# Side-chain substitutions in a minibinder against a methyltransferase

The target was methylated-DNA--protein-cysteine methyltransferase from Desulfovibrionaceae.

Target sequence: MNTDTFVTEHLCAGRLRLTLNWANGQLAETGIAWADDNAPPPSASEKTGPRTSHGHAVQDALRQYAAGRHADWPDLPLALEDCTPFTRRVLELLRTVPAGSTVTYGQLAAMAGRPGAARGVGQIMRRNRWPLLVPCHRVVGGNGKMTGFSGTGGIPLKEYLLRLEGALPAKD

Starting minibinder: GNGPLSQRFRALIIRFIQLSEALRDVDDPEARRLIKLALSAGRRRLTMAEAVRRMEEVVRRLEAIVARQ

All structures and changes in binding were computed, and none was checked by experiment.

## The helices and the loop after helix 2

The first candidate combined R to F at position 10, where the helix 1 arginine lay against target Q107 and M111, with L to D at position 39, where the helix 2 leucine met target E92. Its predicted grip on the target loosened sharply, and no reliable bound structure emerged. An aspartate beside E92 may have been repelled, although neither substitution could be blamed alone.

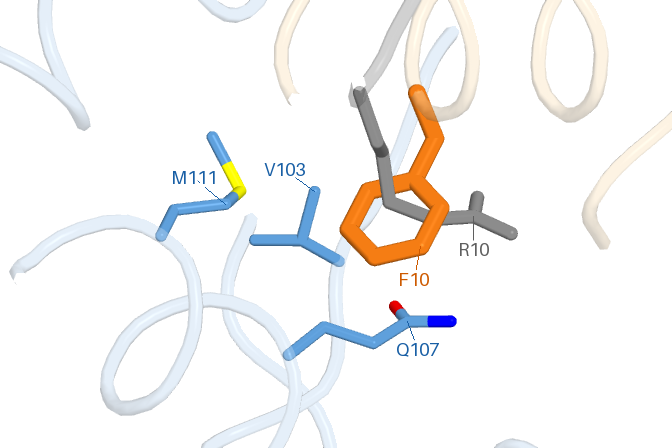
R to F at position 10, with the old side chain in gray, the new one in orange and target V103, Q107 and M111 in blue. In every panel, a dashed line is a polar contact in that particular model; the text follows the consensus of the predictions, so the two can differ.

L to Q at position 39, again beside target E92, was paired with R to V at position 44, a loop residue that touched target H70 and formed a backbone hydrogen bond with target A99. Computed binding strength seemed far lower than for the starting design. The binder could not be placed with confidence, leaving lost nonpolar packing and a loop strained by branched valine as possible explanations.

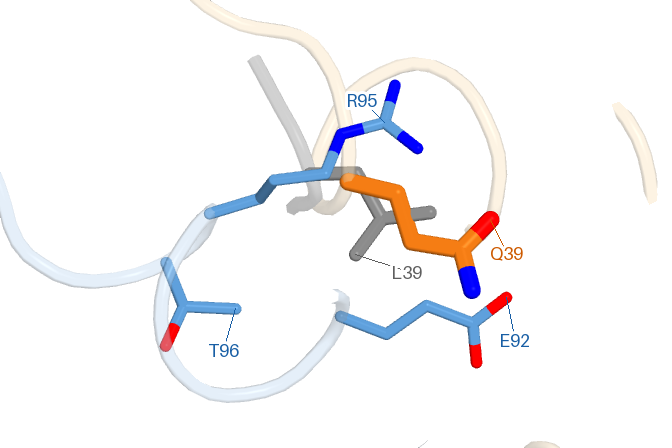
L to Q at position 39, overlaid on the earlier pose near target E92, R95 and T96.

Next came R to Y at position 24, which had no stable target contact, and R to Y at position 45. The latter arginine hydrogen-bonded to the backbone of target G68 and E165 and rested against A99 and E165. Together, the substitutions pushed predicted binding steeply downward. No dependable complex was obtained, but position 45 was the likelier cause, since tyrosine cannot reproduce arginine's array of hydrogen-bond donors.

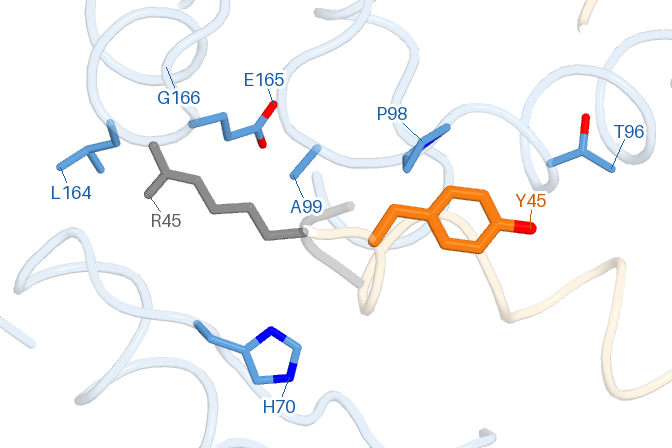
R to Y at position 45, overlaid on the earlier pose near target H70, A99, L164 and E165.

In helix 3, A to E at position 64 and I to V at position 65 altered residues with no lasting hold on the target. The modelled interaction suffered. Neither new residue engaged the target, and binder R45 gained contact with target H70, so the contacts did not explain the decline.

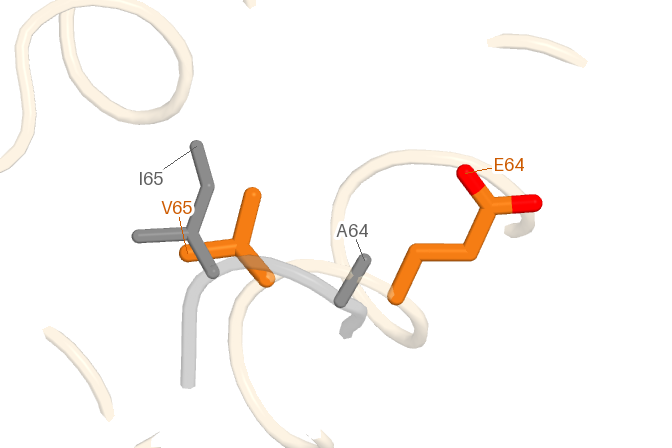
A to E at position 64 and I to V at position 65, with no target residue near enough to draw.

Another candidate joined A to I at position 38, which grazed target R95 and T96, with R to E at position 43. That arginine lay along target W73, P74 and D75, hydrogen-bonded to the W73 backbone and formed a salt bridge with D75, while sitting near the like charge of target R95. With both substitutions in place, predicted binding fell heavily, and the bound arrangement became uncertain. Glutamate may have repelled D75, or isoleucine may have crowded the interface.

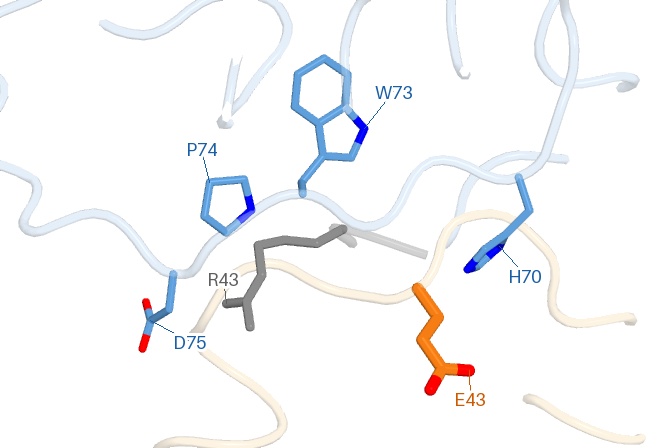
R to E at position 43, overlaid on the earlier pose near target H70, W73, P74 and D75.

## The amino terminus and helix 1

Still on the starting design, G to S at position 1, which had no steady partner, accompanied I to A at position 14, which touched target M111. This candidate was predicted to be a stronger binder and became the best design so far, carrying both substitutions forward. A14 still met M111, and S1 remained free. Binder L39 gained contact with target R95, while binder R45 lost its hydrogen bond to target E165. The smaller alanine may have let the helices settle more comfortably, although its effect was not isolated.

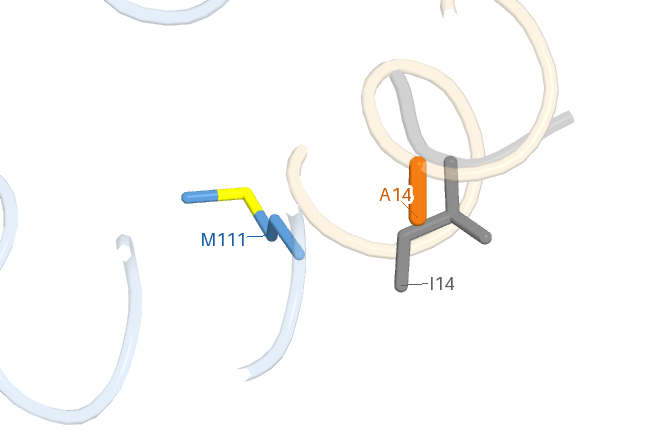
I to A at position 14, beside target M111.

## Helix 2 and the adjoining loop

L to R at position 39 replaced a leucine that now rested on target E92 and R95. The modelled grip loosened relative to the best design so far. Arginine formed a salt bridge with E92 but approached the positive R95, and the binder shifted. Binder I17 and E21 lost their packing and salt bridge, respectively, with target R89, and binder M55 parted from target T96. The new charge pair apparently failed to repay these losses.

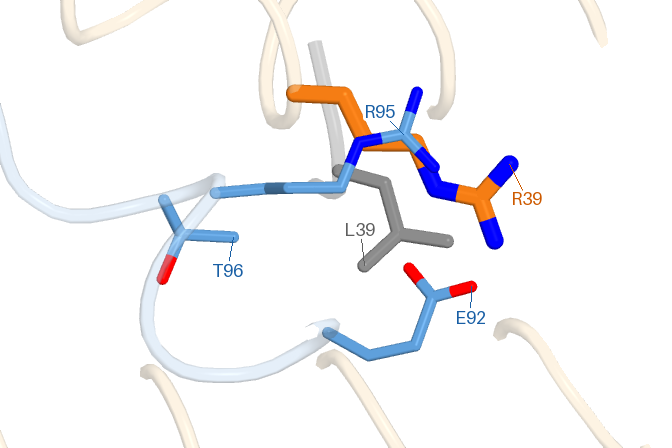
L to R at position 39, beside target E92, R95 and T96.

L to K at position 39 removed the same leucine, together with R to H at position 45, where arginine then bonded to the backbone of target G68 and L164 and touched A99 and E165. Predicted binding strength seemed much lower than for the best design so far. No trustworthy placement was found. Lysine could have been repelled by target R95, and histidine may have been too short to reach those backbone groups.

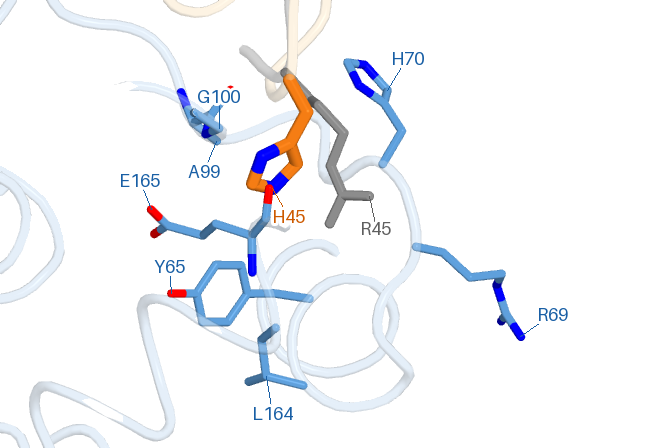
R to H at position 45, overlaid on the earlier pose near target H70, A99, L164 and E165.

R to F at position 44 changed a residue whose only steady contact was now its backbone hydrogen bond with target A99. This single substitution drove computed binding far downward and left the complex poorly defined. A backbone contact did not explain such dependence on the side chain, but arginine may have supported the loop's shape or complemented nearby acidic surface.

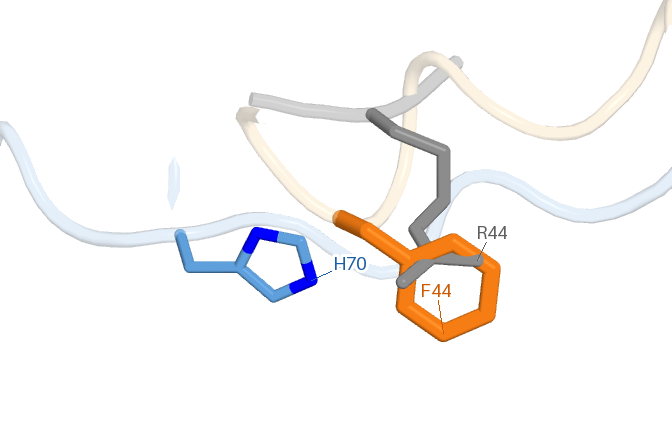
R to F at position 44, overlaid on the earlier pose near target H70.

R to W at position 44 and R to I at position 45 then replaced both loop arginines, which together bonded to the backbone of target A99, G68 and L164. With this pair in place, expected binding dropped greatly. No convincing complex emerged, consistent with a loop poorly suited to hydrophobic side chains at these positions.

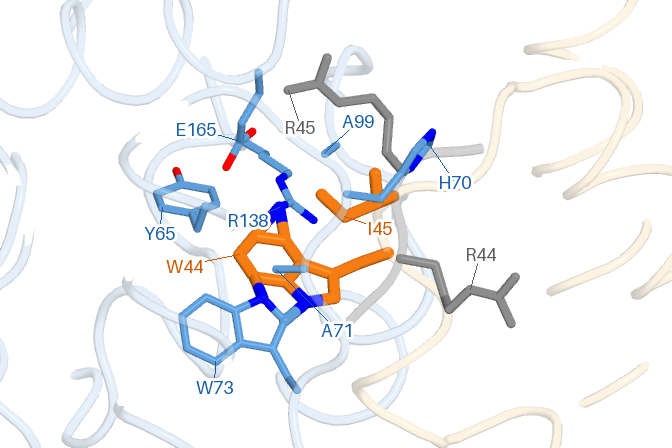
R to W at position 44 and R to I at position 45, near target H70, W73, A99 and E165.

R to Y at position 43 exchanged the arginine that lay along target W73 and P74 and paired with D75, close to target R95. The predicted interaction benefited greatly, and the candidate became the best design so far. Tyrosine nestled against target W73 and L133. At the amino terminus, binder S1 gained a hydrogen bond to target G166, and binder N2 bonded to target G100 and S101. The ring plausibly fitted this nonpolar patch better than arginine's broad charged head, outweighing the lost salt bridge.

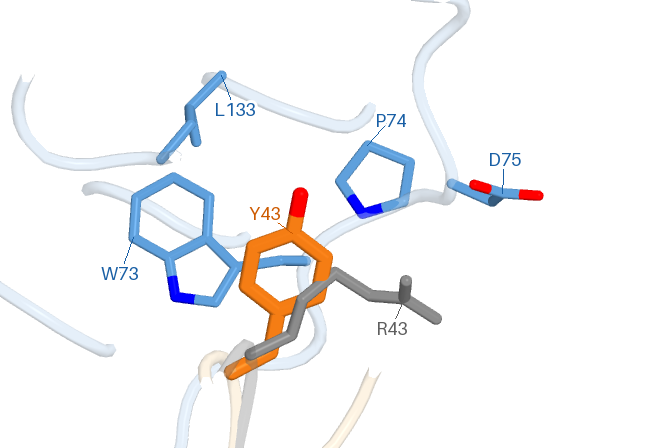
R to Y at position 43, beside target W73, P74, D75 and L133.

## The contact faces of helices 1 and 2

With Y43 retained, I to Q at position 13, which touched target L93 and M111, was combined with E to D at position 21, which leaned on target R89 and formed a salt bridge with it. The computed grip tightened, and both substitutions entered the best design so far. Q13 kept contact with M111 and hydrogen-bonded to target T96, while D21 preserved the salt bridge. The amino-terminal hydrogen bonds disappeared, suggesting that they were dispensable. The bond to T96 may have helped, but so may the shorter acid.

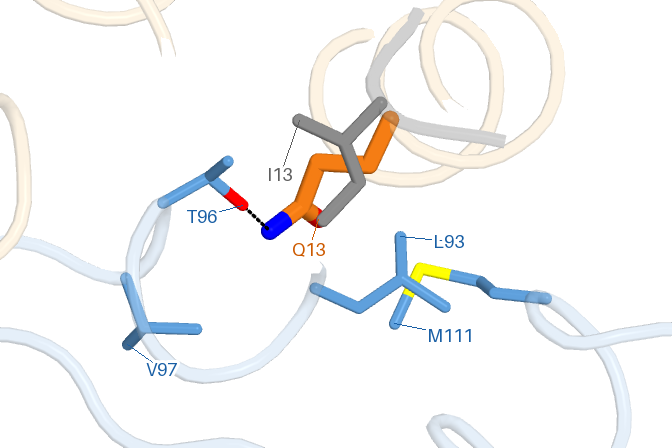
I to Q at position 13, beside target L93, T96, V97 and M111.

Y to K at position 43 removed the ring lying against target W73 and L133. Predicted binding strength seemed about level with the best design so far, which kept its tyrosine. Lysine touched W73 and formed a salt bridge with target D75, while binder K36 ceased to pack against D75. The slender lysine may have balanced packing and charge pairing better than arginine had, although the two were examined in different backgrounds.

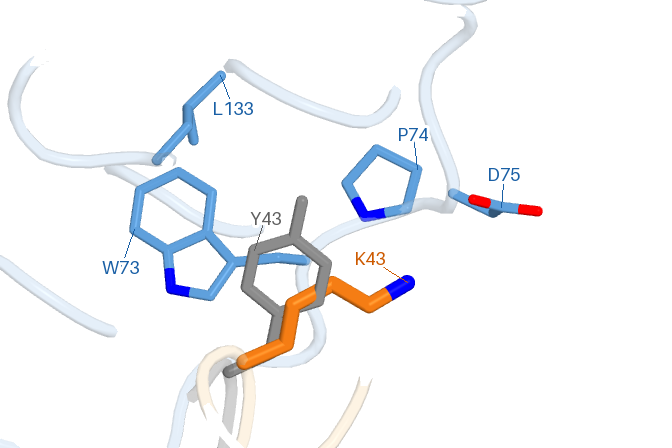
Y to K at position 43, beside target W73, P74, D75 and L133.

N to T at position 2, which only brushed target Q107, came with R to N at position 10, which contacted target Q107 and M111. The pair moved modelled binding essentially nowhere and was not retained. T2 had no stable partner and N10 still met M111, implying that contact with Q107 contributed little.

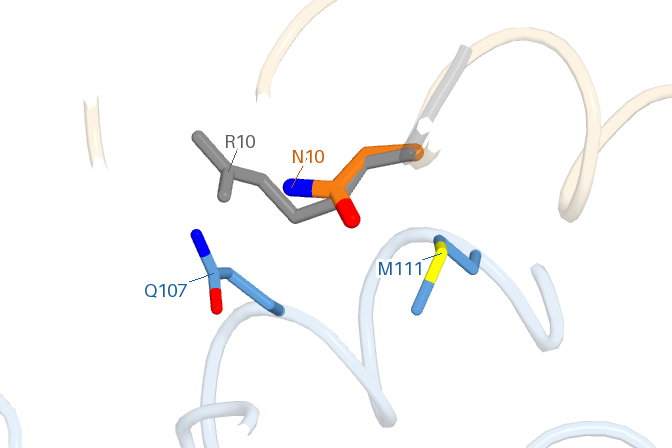
R to N at position 10, beside target Q107 and M111.

F to L at position 9, which rested on target P98, was coupled with R to V at position 10, again facing target Q107 and M111. The candidate was predicted to bind much like the best design so far and was not adopted. L9 lost hold of P98, V10 kept M111, and binder N2 regained hydrogen bonds to target G100 and S101. Either the lost contacts were minor or the new ones compensated.

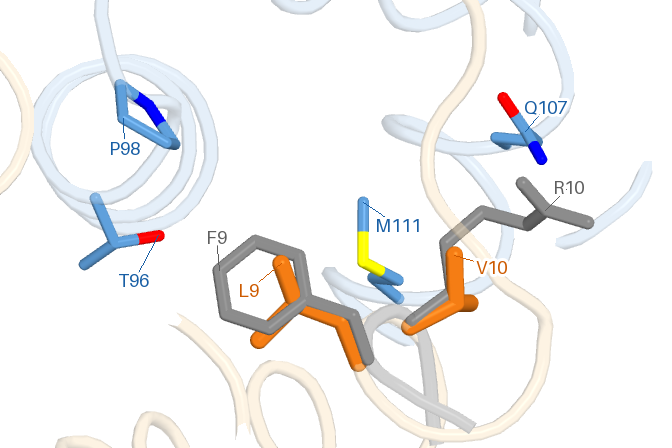
F to L at position 9 and R to V at position 10, near target T96, P98, Q107 and M111.

## The interface as a whole

The best design overall carried S1, Q13, A14, D21 and Y43. It was predicted to bind far more strongly than the starting design, with a confidently modelled interface.

Final minibinder: SNGPLSQRFRALQARFIQLSDALRDVDDPEARRLIKLALSAGYRRLTMAEAVRRMEEVVRRLEAIVARQ

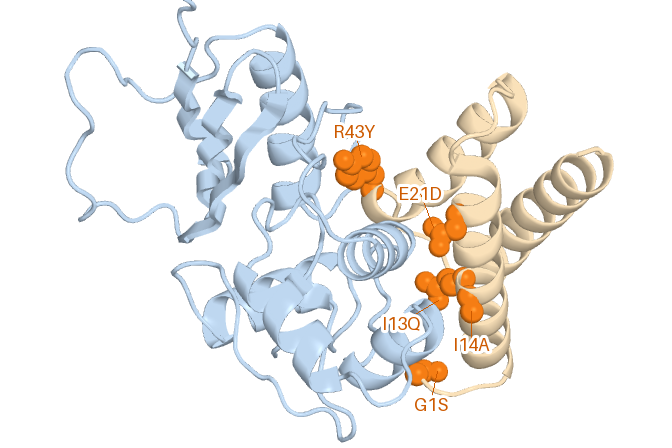
The final complex, with the target in pale blue, the binder in pale orange and side chains that differ from the start as orange spheres.

Along helix 1, the predictions favored a small residue at position 14 against target M111, a hydrogen-bonding glutamine at 13 beside target T96 and an acid at 21 opposite target R89, although each substitution was assessed as part of a pair. Positions 9 and 10 accepted smaller side chains. Binder F16, I17, A41, L46 and M55 supplied nonpolar packing, and the G42 backbone bonded to target R95 and R138, but none of these was varied.

The clearest predicted preferences lay in helix 2 and its loop: leucine at 39 against target E92 and R95, tyrosine or lysine at 43 against target W73, and arginine at 44. Arginine also appeared preferable at 45, where it reached the target backbone, though it was never replaced alone. The predictions favored avoiding charged or polar residues at 39, hydrophobic or aromatic replacements for the loop arginines and, more tentatively, an acid at 43 beside target D75.